The target is the trigger factor C-terminal domain-containing protein from Candidatus Saccharibacteria.

Target sequence: MFRLDEQFLKDIGLDGLPEEQKKPFLQHIYSELELRVGTKLSDGLSDEQLEEFEKIIDRDQEKIQSWLAEHAPAYLQEDAFKKLQEATKLPAEDPRLVAEFTATKWLEVNRPDYRQVVAQVLEELKQEIMTNRDTILGGISQQPPVSTPDDGQITQAS

Starting minibinder sequence: MKKLKREELKQLFYYLVIFKLFFFDGGSNSEFLEIFLENMKKFFKKTKKKYSLFEDFKLIFVIIKQ

Backbone model:
Amino acid sequence: MFRLDEQFLKDIGLDGLPEEQKKPFLQHIYSELELRVGTKLSDGLSDEQLEEFEKIIDRDQEKIQSWLAEHAPAYLQEDAFKKLQEATKLPAEDPRLVAEFTATKWLEVNRPDYRQVVAQVLEELKQEIMTNRDTILGGISQQPPVSTPDDGQITQAS
Amino acid sequence: MKKLKREELKQLFYYLVIFKLFFFDGGSNSEFLEIFLENMKKFFKKTKKKYSLFEDFKLIFVIIKQ
């Protein structure tokens, strides 16, 4: 799917970052991914969908059961439910398990494009990083911002 | 209970997406999961809310990581 690790840095040509700067850089990319994915997914949702989401994540049992009856009436037989049950070691009737499944199914029903949104954001971030690669490797990662003869300009041809 | 601000909802959607991608789609990346769990912890401290669902996601991610 995607990775934000040392292999990711190698794939985009940043495995040469000083070791102490790799984790902060990955943290920055994670924060951008979080913001952009969250924004794109939430922008396509109605107020009714948002209210529904909040009830599900709060474990509103009446809402969860009515939602499942409408959208996933055979959920006990779905492979996704069985996988969650196996991982959590919870019985099928446990309200925690049922709520977890409902939230994941809700996302699939209401934003079936979520995988594409993540892939798009990640590709945008990779392109932005590659455009700025020389600045990232050559200067900013080792020094605080200061006035120099370059004044912080990026050399595209380097 | 207080309704979430728009920015808080964006973070919750992201957390749900990441859970679904890694748990169901087979992602495995311990550095990323560490960052993910750290950011969830900061979010719940800042909002002073605990959504029961996301407490279970944290547990599942810890199990997968090991």
């Amino acid at each position: 799917m995607f990775r934000l690790d040392e292999q990711f840095l190698k794939d985009i040509g940043l495995d040469g970052l000083p070791e102490e700067q790799k984790k902060p850089f990955l943290q920055h990319i994670y924060s951008e991914l979080e913001l952009r994915v969250g924004t794109k997914l939430s922008d396509g949702l109605s107020d009714e969908q948002l209210e529904e989401f909040e009830k599900i994540i709060d474990r509103d049992q009446e809402k969860i059961q009515s939602w499942l009856a409408e959208h996933a009436p055979a959920y006990l037989q779905e492979d996704a439910f069985k996988k969650l049950q196996e991982a959590t070691k919870l019985p099928a009737e446990d309200p925690r398990l049922v709520a977890e499944f409902t939230a994941t199914k809700w996302l699939e029903v209401n934003r079936p494009d979520y995988r594409q949104v993540v892939a798009q954001v990640l590709e945008e971030l990779k392109q932005e990083i590659m455009t700025n690669r020389d600045t990232i490797l050559g200067g900013i990662s080792q020094q605080p911002p200061v006035s120099t003869p370059d004044d912080g300009q990026i050399t595209q041809a380097s | 209970m207080k309704k979430l601000k728009r920015e808080e909802l964006k973070q919750l959607f992201y957390y749900l997406v990441i859970f679904k991608l890694f748990f169901f789609d087979g992602g495995s990346n311990s550095e990323f999961l560490e960052i993910f769990l750290e950011n969830m912890k900061k979010f719940f401290k800042k909002t002073k809310k605990k959504y029961s669902l996301f407490e279970d996601f944290k547990l599942i991610f810890v199990i997968i990581k090991q």

All structures and binding effects are predictions from modelled interfaces, not measurements.

For the K10E/V17I/L53V variant, predicted affinity declines, so the starting design remains the reference. In binder helix 1, Glu10 trades a hydrogen bond with target Thr39 for one with target Ser42, and Ile17 keeps its predecessor's contacts. In helix 3, the shorter Val53 still reaches target Ile57 but loses Ala99, Glu100 and Ala103, a plausible contributor to the decline.

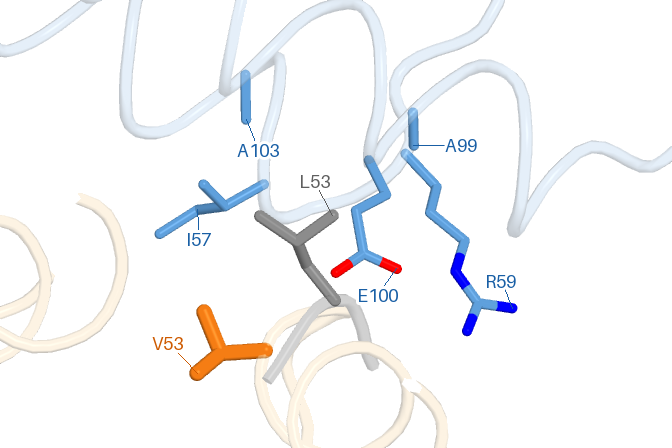
L53V, with the old side chain in gray, the new one in orange and target Ile57, Ala99, Glu100 and Ala103 in blue. In every panel, a dashed line is a polar contact in that particular model; the discussion ignores those that don't recur across predictions.

Assuming the binder acquires L9M/L21F/F23M/L53E, the complex is predicted to be far less stable. Binder Glu53 brings charge to a largely nonpolar patch and makes no lasting contact. In helix 1, Met9 loses target Leu50, Met23 loses target Ala87, and Phe21 exchanges target Met1 and Phe2 for Arg115. These hydrophobic losses probably add up.

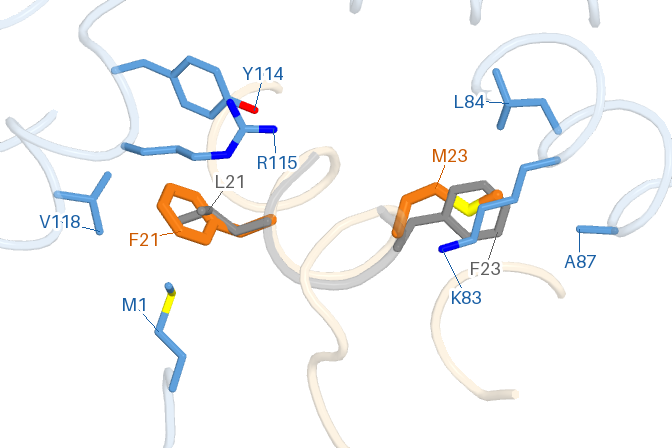
L21F/F23M near target Met1, Lys83, Leu84, Ala87, Tyr114, Arg115 and Val118.

With R6K/K10F/D25E/I35P, modelled binding deteriorates versus the reference. Binder Lys6 forms a salt bridge with target Asp47 instead of Asp43 and drops the hydrogen bond to the target's Ser42 backbone. Binder Phe10 cannot hydrogen-bond to target Thr39, while Glu25 keeps the salt bridge to target Arg115. Binder Pro35 retains its contacts, though proline may strain helix 2.

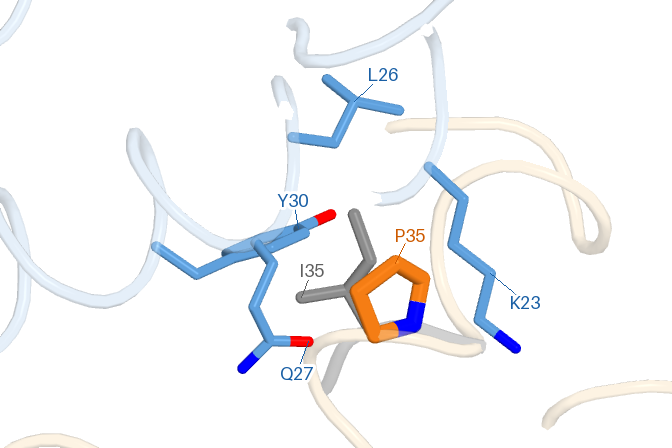
I35P near target Lys23, Leu26, Gln27 and Tyr30.

Should K20L/E34F/Y51W be adopted, the target is expected to be held about equally tightly, and the reference stands. Binder Leu20 gives up a salt bridge with target Glu108, but meets Leu107 and removes a positive charge near Arg115, effects that may offset. In the binder's loop, Trp51 trades target Asp58 for Glu100 and Ala103, while binder Phe34 finds no partner.

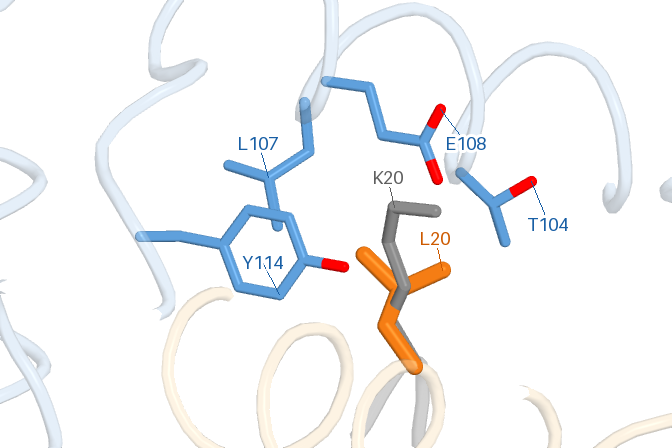
K20L near target Thr104, Leu107, Glu108 and Tyr114.

Following Q11N/I18V/F23A/F57R, the target is predicted to be bound worse than by the reference. Binder Ala23 keeps a backbone hydrogen bond to target Lys83 but lacks the ring that covered Lys83, Leu84 and Ala87. The shorter Asn11 and Val18 lose their hold on target Glu34 and Phe2, respectively, and binder Arg57 leaves target Glu100. Every edited site gives something up, so no single cause stands out.

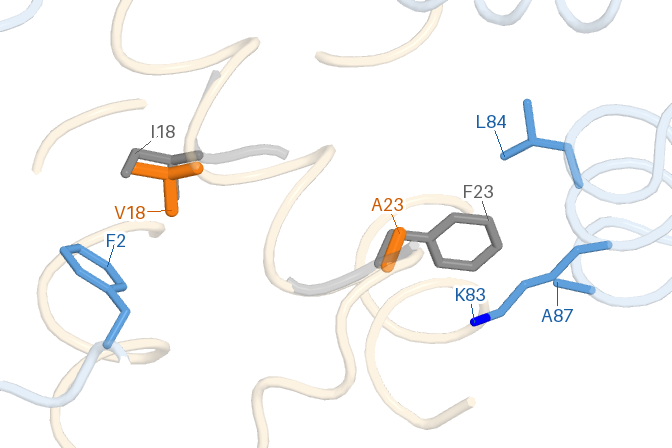
F23A/I18V near target Phe2, Lys83, Leu84 and Ala87.

For the R6W/L9E/F32M/F54Y variant, computed affinity declines sharply. Binder Glu9 abandons target Leu50 and Phe53 and sits beside the like-charged Glu54, which is probably costly. Binder Trp6 touches target Leu50 but forfeits arginine's hydrogen bond and salt bridge. Binder Met32 preserves the old contacts, and Tyr54 makes none that persist.

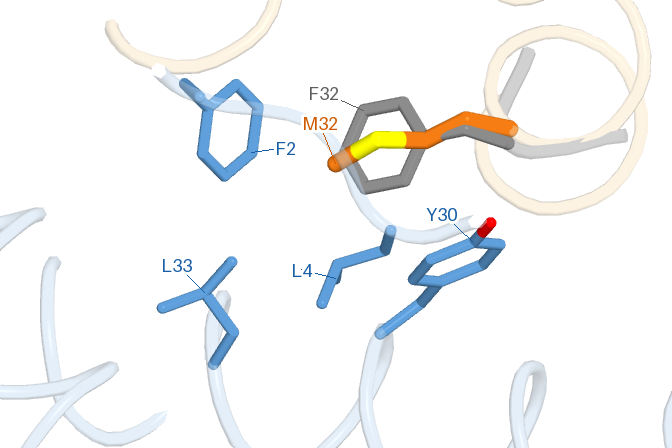
F32M near target Phe2, Leu4, Tyr30 and Leu33.

Assuming the binder acquires L4V/F36I/S52D/I63F, the modelled complex is about as stable as before. Binder Val4 and Asp52 lose backbone hydrogen bonds to target Glu54 and Arg59, respectively, and Phe63 stays unengaged. Binder Ile36 gains target Tyr30, while the binder's Met1 settles against target Leu50 and Glu51, perhaps in compensation.

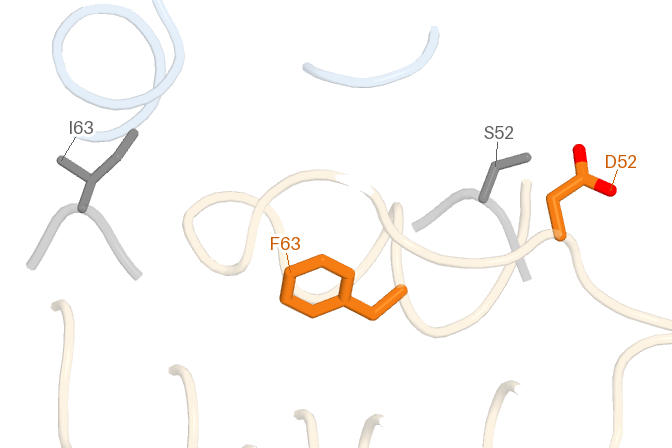
S52D/I63F, with the old binder laid onto the new pose and no target residue close enough to draw.

With K3P/E7F/Y15E/K20F, predicted binding holds steady. Binder Phe20 lies against target Ala103 and Thr104 without the Glu108 salt bridge, again suggesting that this bridge is dispensable. Binder Glu15 hydrogen-bonds to target Tyr30 but approaches the like-charged Glu34. Neither Pro3 nor Phe7 of the binder engages the target.

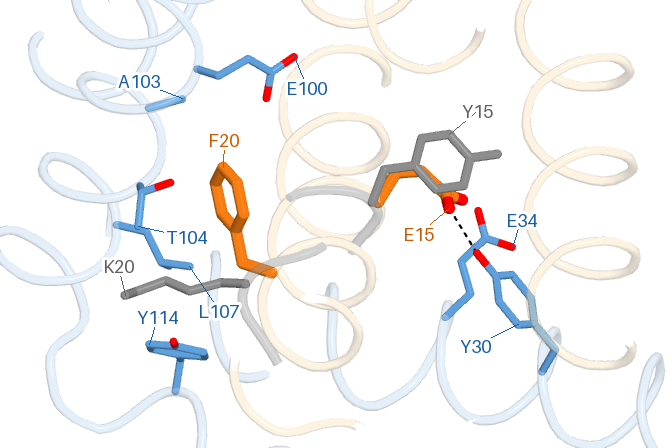
K20F/Y15E near target Tyr30, Glu34, Ala103, Thr104 and Leu107.

Should Y14F/L16F/F36L be adopted, the target is expected to be held about as tightly as before. Binder Phe14 and Leu36 both gain target Tyr30, and Phe16 adds target Phe53. Binder Gln11, however, loses its hydrogen bond to target Glu34, and the extra hydrophobic contact brings no clear net benefit.

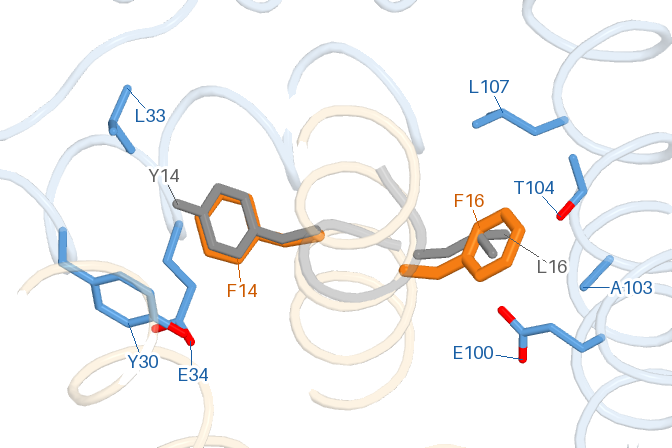
Y14F/L16F near target Tyr30, Leu33, Glu34, Ala103, Thr104 and Leu107.

Following L16V/D25W/E38L, predicted binding roughly matches the reference. Binder Val16 trades target Ala103, Thr104 and Leu107 for Phe53, Trp25 rests against target Arg115 without a salt bridge, and Leu38 is unengaged. A new salt bridge from binder Lys20 to target Glu100 may compensate. Position 16 appears to tolerate hydrophobic residues of varied size.

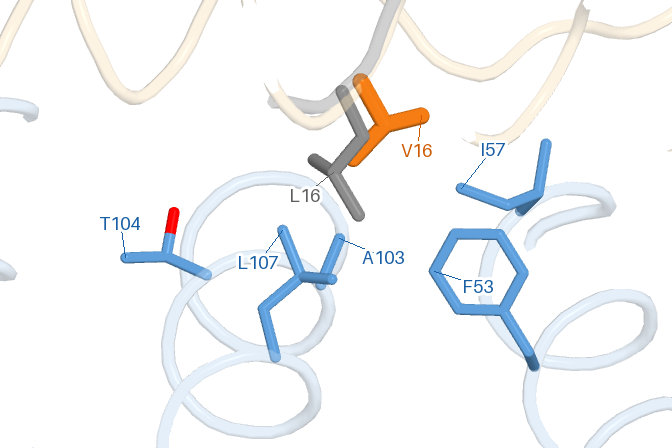
L16V near target Phe53, Ala103, Thr104 and Leu107.

For the N39Y/Y51K/D56Y variant, predicted affinity is essentially unchanged. Binder Tyr39, in helix 2, hydrogen-bonds to target Ser31 and the Gln27 backbone. Binder Lys51 loses target Ile57 and Asp58, while Tyr56 gives up the salt bridge to target Arg59 and covers Ile57, Glu100 and Ala103. One ring may be standing in for the other.

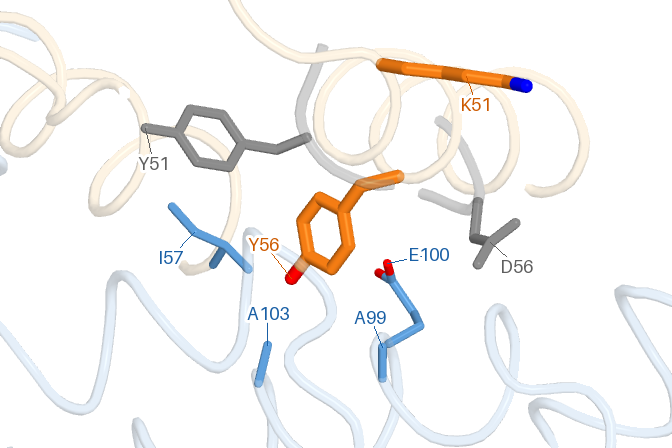
D56Y/Y51K near target Ile57, Ala99, Glu100 and Ala103, with the old binder laid onto the new pose.

Assuming the binder acquires L9I/F23W/D56E, the complex is predicted to be less stable. Binder Ile9 only grazes target Leu50 and Glu54 and loses Phe53. The bulkier Trp23 drops the backbone hydrogen bond to target Lys83 and may crowd binder Phe19 and Phe24, which both lose target Leu84. Binder Glu56 moves its salt bridge from target Arg59 to Arg96.

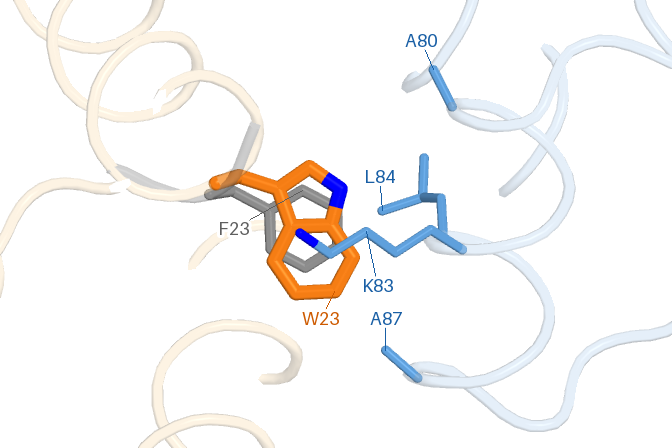
F23W near target Ala80, Lys83, Leu84 and Ala87.

With L4A/Y14F/Y15F/I35F, predicted binding improves, and this variant becomes the reference. Binder Phe35 keeps target Gln27 and Tyr30 and extends to Leu4, Lys23 and Leu26, so its larger ring plausibly fills more of this surface. Binder Phe14 adds target Tyr30, as it did in an earlier round without net gain. Binder Ala4 releases target Glu54, Phe15 remains marginal, and the binder's Met1 picks up target Asp47 and Leu50. No edit can be credited alone.

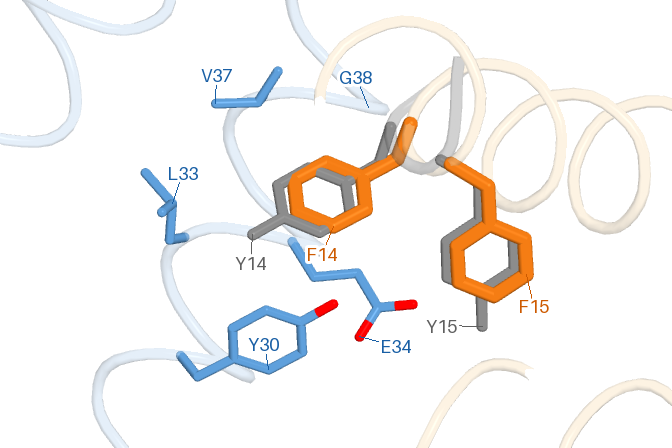
Y14F/Y15F near target Tyr30, Leu33, Glu34, Val37 and Gly38.

Should M1Y/K10L/D25Y/N29T be adopted, the target is expected to be held more weakly than by the new reference. Binder Tyr1 keeps only its backbone hydrogen bond to target Asp47, losing Leu50 and Glu51. Binder Leu10 loses the hydrogen bond to target Thr39, Tyr25 the salt bridge to target Arg115, and Thr29 the hydrogen bond to the target's Leu4 backbone. These polar losses probably accumulate.

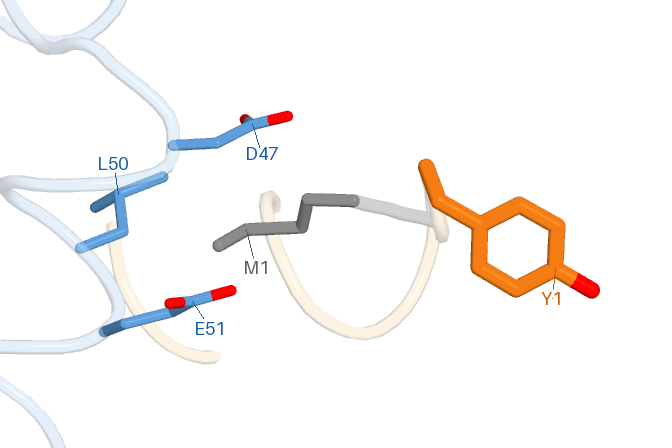
M1Y near target Asp47, Leu50 and Glu51.

Following K20Q/L21Y/N39F, the target is predicted to be bound about as well as by the reference, which is kept. Binder Gln20 hydrogen-bonds to target Thr104, and Tyr21 exchanges target Phe2 for Arg115. Binder Phe39 replaces a hydrogen bond to target Glu34 with packing against Ser31 and Glu34. The exchanges seem to balance.

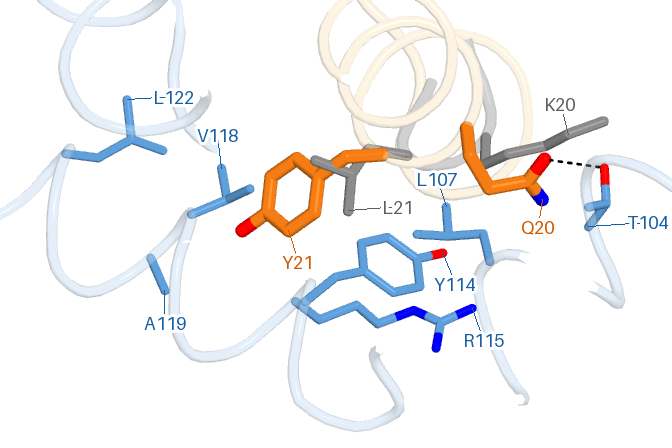
K20Q/L21Y near target Thr104, Leu107, Tyr114, Arg115 and Val118.

For the L12R/F15S/F36D/I60T variant, computed affinity falls steeply. Binder Arg12 gains a salt bridge with target Asp58 but loses Phe53, Asp36 loses target Tyr30, and Ser15 and Thr60 make no lasting contact. The binder also shifts on the target. Replacing these hydrophobic side chains with polar ones may disturb both the interface and the binder's own packing.

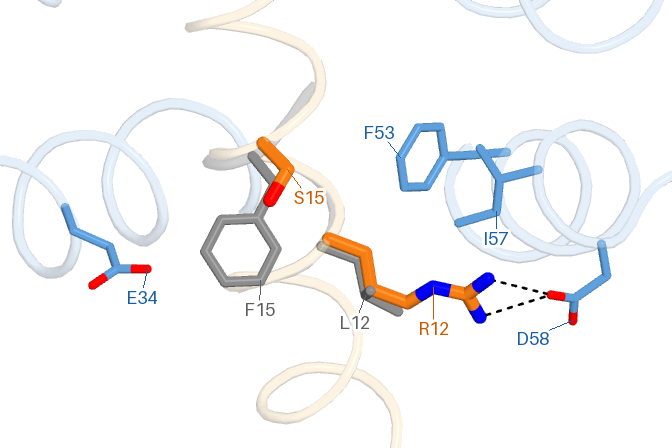
L12R/F15S near target Glu34, Phe53, Ile57 and Asp58.

Assuming the binder acquires D25E/F36Y/L53I, the complex is predicted to be more stable, and these edits are carried forward. Binder Glu25 keeps the salt bridge to target Arg115, and Tyr36 stays against target Tyr30. Binder Ile53 loses target Ala103 and a backbone hydrogen bond to Ile57 but, unlike valine, still spans Ile57, Ala99 and Glu100. Binder Lys20 gains a hydrogen bond to target Tyr114. These modest changes do not clearly explain the improvement.

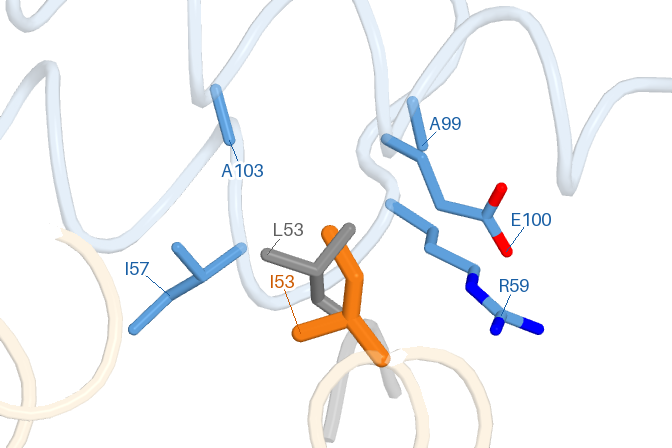
L53I near target Ile57, Arg59, Ala99, Glu100 and Ala103.

The best design overall carries L4A/Y14F/Y15F/D25E/I35F/F36Y/L53I and is predicted, with a confidently modelled interface, to bind far better than the starting design.

Final sequence: MKKAKREELKQLFFFLVIFKLFFFEGGSNSEFLEFYLENMKKFFKKTKKKYSIFEDFKLIFVIIKQ

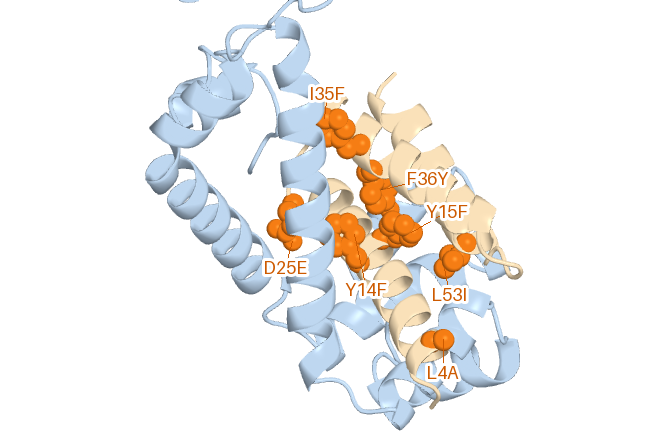
The final complex, with the target in pale blue, the binder in pale orange and side chains that differ from the start as orange spheres.

The predictions favor a broad hydrophobic face on binder helix 1. Leu9, Leu12, Phe13, Leu16 and Val17 cover the target surface around Leu41, Leu50, Phe53 and Leu107, while Phe19, Phe23 and Phe24 gather around target Leu84. Every variant replacing binder Leu9 or Phe23 fares worse, though always alongside other edits. Aromatic rings at binder positions 14, 32, 35 and 36 suit the region around target Tyr30, and leucine or isoleucine at position 53 suits target Ile57 and Ala99.

Among polar contacts, the models favor keeping binder Arg6 near target Ser42 and Asp47, and binder Lys10 at target Thr39. An acidic residue at binder position 25 pairs with target Arg115 but appears optional, and positions 16, 20, 39 and 51 tolerate some variety. The predictions argue against charge at binder positions 9, 12, 36 and 53, against smaller side chains at 23 and 53, and possibly against tryptophan at 23 and proline within helix 2.